A nanobody against a hemerythrin-like protein, swap by swap

The starting design is a nanobody that sits against a helical face of a hemerythrin-like domain-containing protein from Pseudomonadota, mainly using its CDR2 loop. All structures and outcomes here are computed predictions rather than laboratory measurements.

Target: MQKFHLAWDESRHSLGIPSLDRQHRGMMDLVNELAEAVAHGCSYEQAHQQMEKILDFVADHFADEEALMRKHDFPGLKQHAAEHEKLLREAATLMETYDAGHADRALLITAFLTDCVENHILHEDRVVSQYFREQGIKAD

Starting nanobody: QVQLQESGGGLVQAGGSLRLSCAVSGISVSEVRVYWYRQAPGKQRELVAIIVTNGQTLYADSAKGRFTISRDNTKNTVYLQMDNLKPEDTAVYYCNAARPPDHYWGQGTQVTVSS

Residues are numbered sequentially along each chain, not by an antibody scheme. The binder's Y35, L47, I50, V52 and L58 cover a nonpolar patch that includes target F4, L107, L108 and A111. Beside it, target D115 forms a salt bridge with binder R33 and hydrogen bonds with binder T53. Binder N54 rests against target E118, while binder Q56 lies on target F4 and hydrogen bonds to the backbone of H5. Each variant is made from the best design so far, the baseline, and compared with it.

V52P/N54V gives a large predicted loss. In the baseline, these CDR2 residues touch target A111 and E118 respectively, but the variant cannot be placed reliably on the target. Proline restricts the backbone and valine is poor at the turn shapes asparagine allows, so either swap might distort the loop.

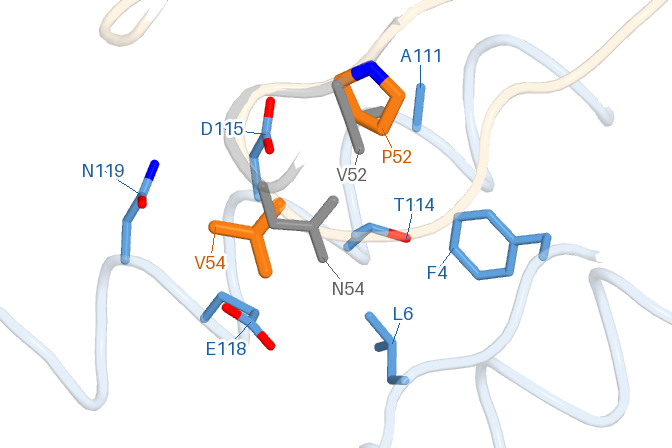
V52P/N54V laid onto the baseline pose, with old side chains in gray, new ones in orange and target residues, including A111 and E118, in blue. The close-ups each come from a single predicted structure, whose polar contacts are dashed; the text counts only contacts that most of the models share.

I50K/Y59G also brings a large predicted loss. Binder I50 sits on target L107, L108 and A111, while binder Y59 only grazes L107. The variant has no dependable pose to inspect. A charge on that greasy patch is a plausible cause, though glycine could also loosen the end of CDR2.

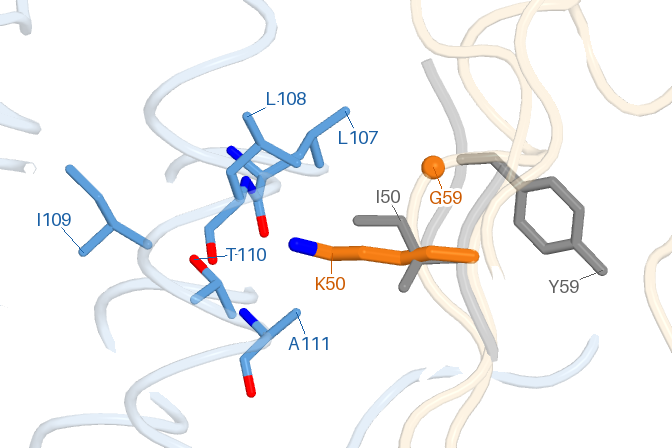
I50K/Y59G laid onto the baseline pose, with target L107, L108 and A111.

L58G yields a predicted gain and becomes the baseline. This CDR2 leucine lay against target F4, L107, T110 and A111, whereas glycine just brushes F4 and L107. Binder L47 also loses target L107. In exchange, binder V52 reaches target F4 and D115, and binder N54 forms a hydrogen bond to target E118. Removing the side chain seems to let the rest of the loop settle more favorably.

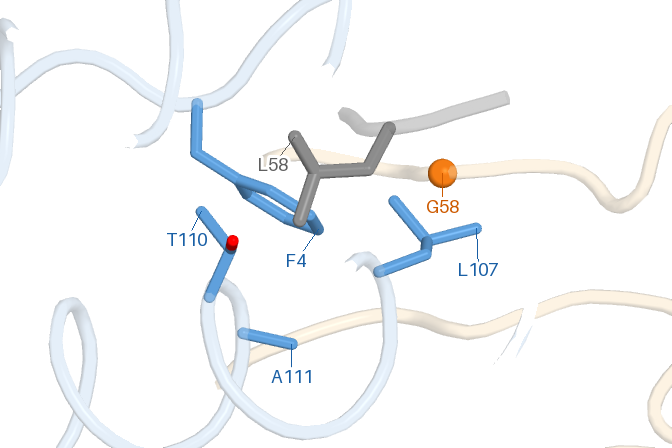
L58G beside target F4, L107, T110 and A111.

R33I, in CDR1, is a predicted gain and is carried forward with L58G. Arginine touched target F112 and D115 and formed a salt bridge with the latter. Isoleucine simply rests against D115. The contacts do not explain the improvement, but a salt bridge may not repay the cost of pulling a long, flexible, charged side chain out of water.

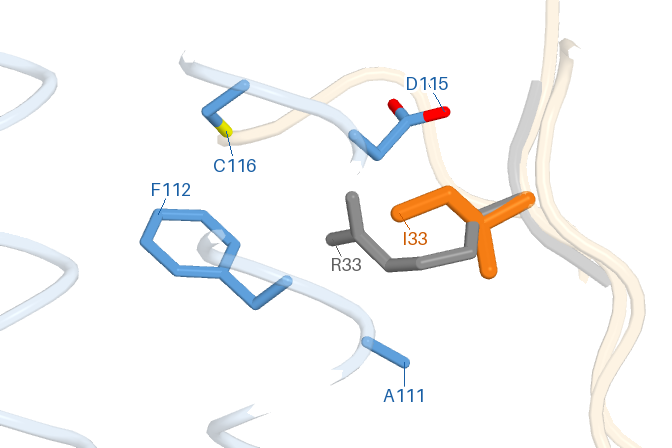
R33I with target A111, F112 and D115.

With N54L/Y59L, the result is a predicted loss. Binder L54 touches target E118 but cannot make asparagine's hydrogen bond to it. Binder L59 leans on target M1, where tyrosine had skimmed M1 and L107. Trading a polar partner for a hydrocarbon beside a carboxylate is a likely cost, although the two swaps are not separated.

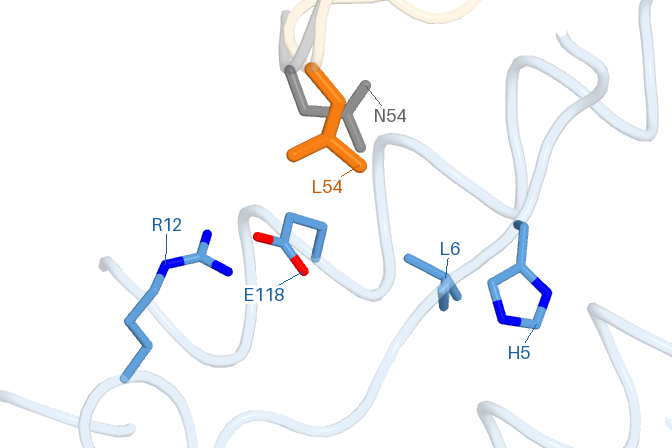
N54L near target H5, L6, R12 and E118.

G58R/P100V produces a large predicted loss. Baseline G58 scarcely meets target F4 and L107, and P100 in the binder's CDR3 lies against target E90 and F112. No convincing complex emerges after the swaps. Arginine may crowd the space that glycine opened, and replacing proline may alter the shape of CDR3.

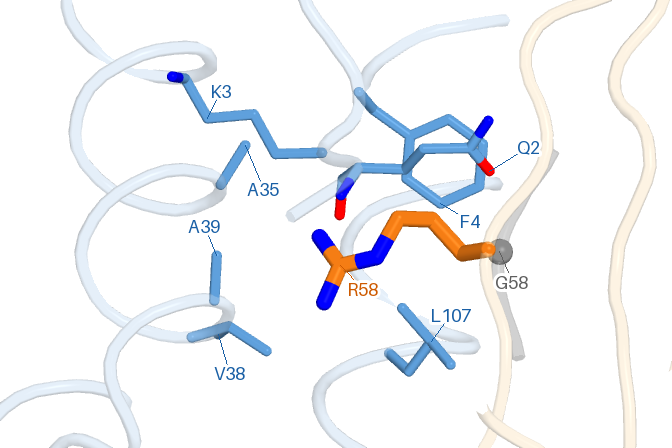
G58R among target Q2, K3, F4 and L107.

For N54R/Y59W, the predicted loss is large. Arginine could in principle pair with target E118, the hydrogen bond partner of binder N54, and tryptophan could extend tyrosine's faint contact with target M1 and L107. Yet the binder's placement becomes uncertain, perhaps because one or both larger side chains fail to fit.

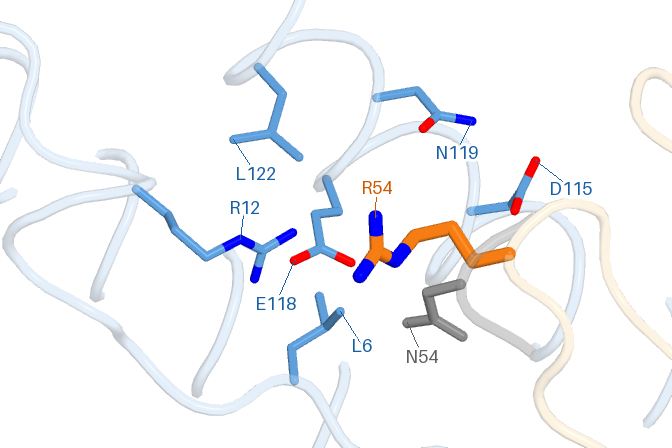
N54R near target R12, D115, E118 and N119.

P101V leaves the prediction essentially unchanged, so the baseline stays. This CDR3 proline hardly reaches target K86 and E90, while valine makes fuller contact with both and with L87. Its binder neighbor P100 trades target E90 for L87. Extra contact here does not automatically make a better design.

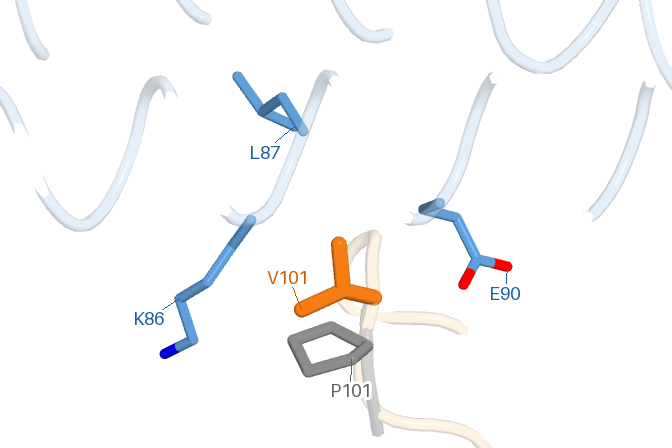
P101V facing target K86, L87 and E90.

Y35V/T53I comes out as a large predicted loss. In CDR1, valine nearly loses the contact that tyrosine made with target L108. In CDR2, isoleucine still touches target D115 and keeps the backbone hydrogen bond to it, but lacks the threonine hydroxyl that bonded to target D115 and N119. Thinner nonpolar packing, the missing polar bonds or both could be responsible.

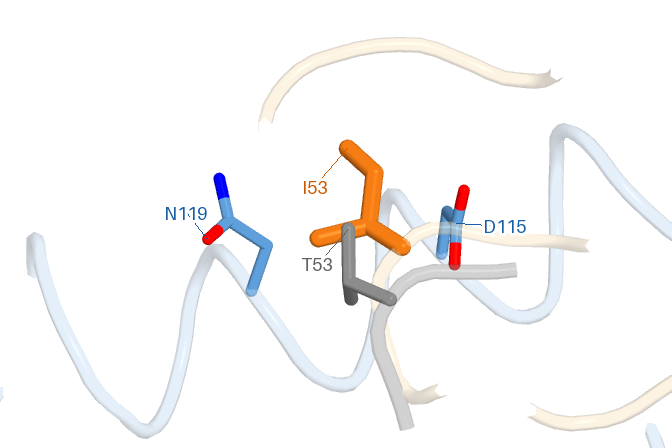
T53I beside target D115 and N119.

G58L, which restores the original leucine with I33 now present, causes a large predicted loss. Leucine again presses on target F4, L107 and A111, but binder V52 loses target D115 and binder P100 loses target E90. This supports the earlier reading that a side chain here makes its own contacts at the expense of the wider fit.

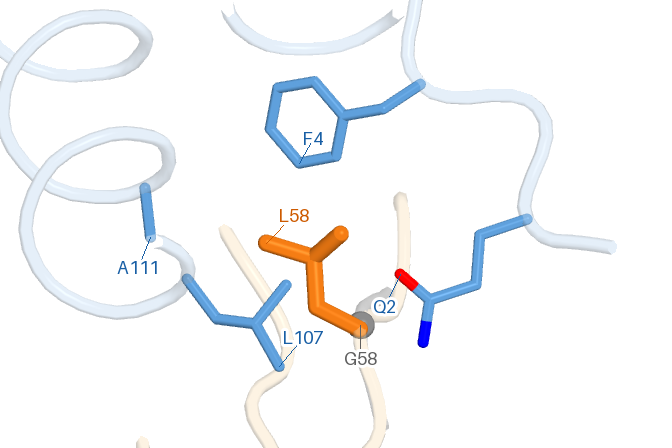
G58L with target F4, L107 and A111.

I50Y/G58T leads to a large predicted loss. In the baseline, I50 fits against target L107 and A111, and G58 leaves room near target F4. The variant finds no well-defined seat. Both swaps add bulk over the same patch, so crowding is a reasonable guess.

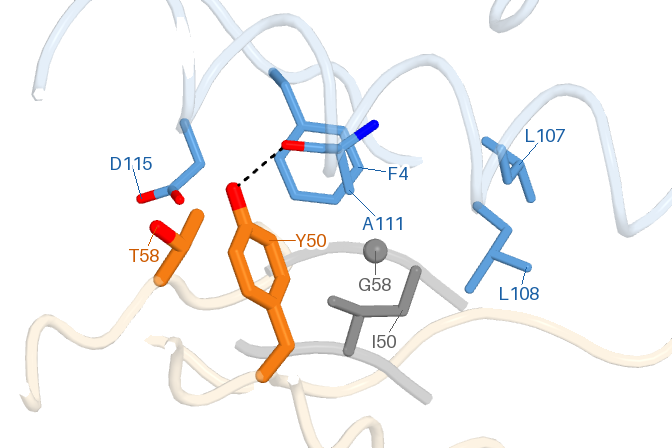
I50Y/G58T over target F4, L107, L108 and A111.

I33V/G58K registers a large predicted loss as well. Valine shortens the side chain resting on target D115, and lysine puts a long, charged one where glycine lightly met target F4 and L107. The new contacts cannot be trusted. Earlier results at binder position 58 point toward lysine, without clearing valine.

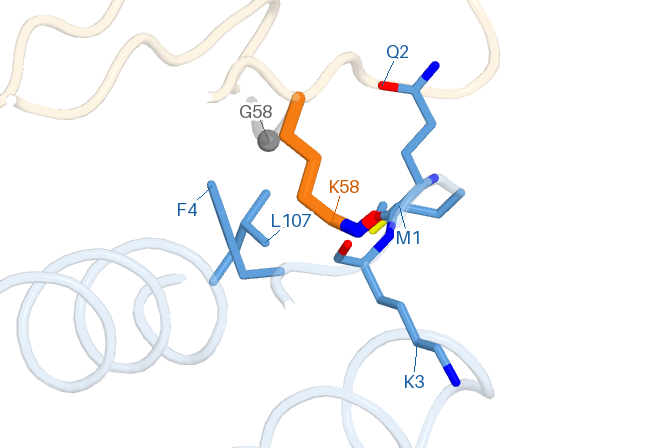
G58K near target M1, K3, F4 and L107.

The outcome for V52D/Y59H is a large predicted loss. Binder V52 nestles among target F4, A111 and D115, whereas binder Y59 is marginal to the interface. With no credible pose, the explanation rests on chemistry: aspartate would bring a negative charge into a partly nonpolar site beside the negative D115. Histidine's share is unknown.

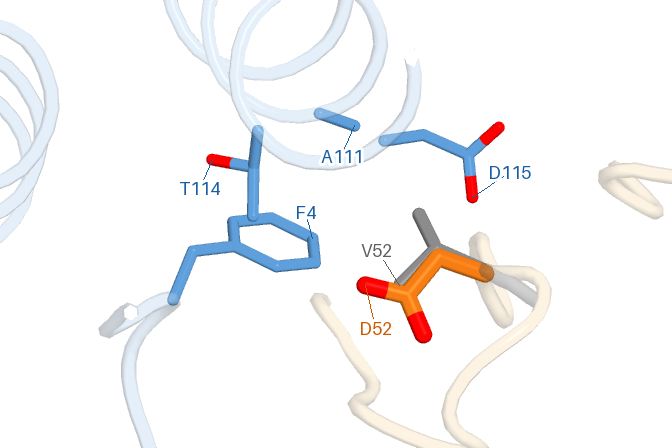
V52D laid onto the baseline pose, with target F4, A111, T114 and D115.

G58R on its own shows a large predicted loss. Glycine's glancing contact with target F4 and L107 gives way to an unresolved binding arrangement. Arginine is therefore enough to do the damage without P100V. Since uncharged leucine also fares badly here, size looks like a more general explanation than charge.

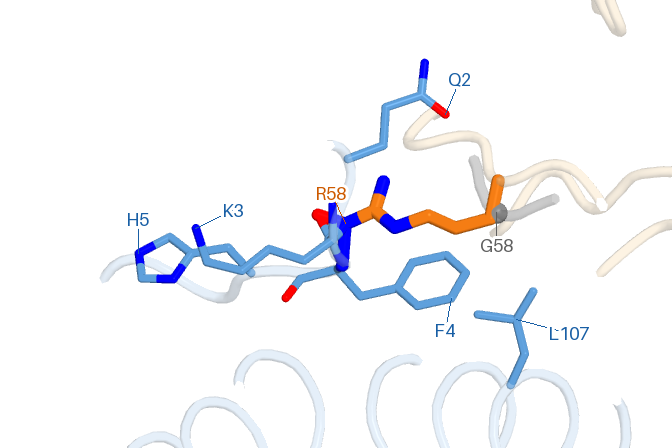
G58R alongside target Q2, K3, F4, H5 and L107.

V52I/P101Y delivers a predicted gain and becomes the baseline. Isoleucine keeps valine's contacts with target F4, A111 and D115, and with one more carbon it also reaches T114. Tyrosine lies against target K86, which proline only brushed, while binder P100 loses target E90 and F112. Fuller packing in CDR2, a ring against the lysine's hydrocarbon stem, or both may account for the gain.

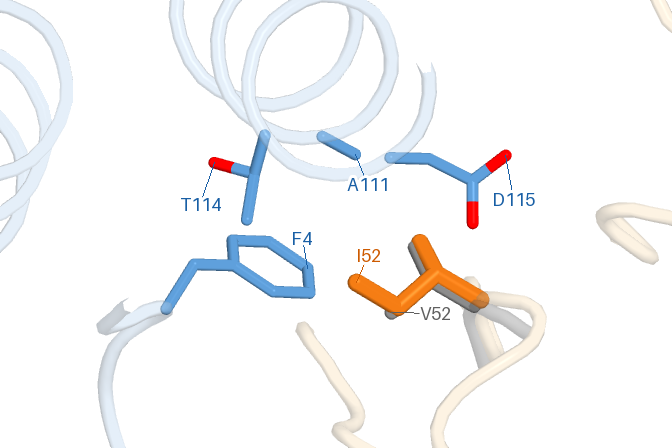
V52I among target F4, A111, T114 and D115.

The best design overall is R33I/V52I/L58G/P101Y, a large predicted gain over the start, with a confidently modelled interface.

Final nanobody: QVQLQESGGGLVQAGGSLRLSCAVSGISVSEVIVYWYRQAPGKQRELVAIIITNGQTGYADSAKGRFTISRDNTKNTVYLQMDNLKPEDTAVYYCNAARPYDHYWGQGTQVTVSS

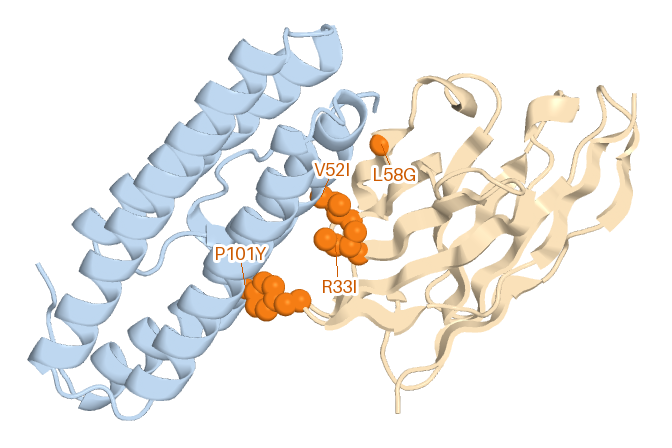
The final complex, with the target in pale blue, the binder in pale orange and the side chains changed by R33I/V52I/L58G/P101Y as orange spheres.

Against this target, the predictions favor a closely fitted nonpolar center. Binder Y35, framework L47, I50 and I52 together cover target F4, L107, L108 and A111, with medium-sized aliphatic side chains suiting positions 50 and 52. Binder position 58 does best as glycine, apparently because the space helps its neighbors fit. At binder position 33, isoleucine is preferred to arginine even beside target D115.

Around that center, they favor keeping the neutral hydrogen bonding side chains: binder T53 for target D115 and N119, binder N54 for target E118, and binder Q56 for the backbone of target H5. In CDR3, Y101 rests on target K86 and binder H103 hydrogen bonds to target E90, though neither contribution is tested alone.

The clearest thing to avoid is bulk at binder position 58. With less certainty, because the evidence comes from paired swaps, the predictions also disfavor charge at binder positions 50 and 52, a large ring at 50, proline at 52, a small side chain at 35, and replacing T53, N54 or Y59.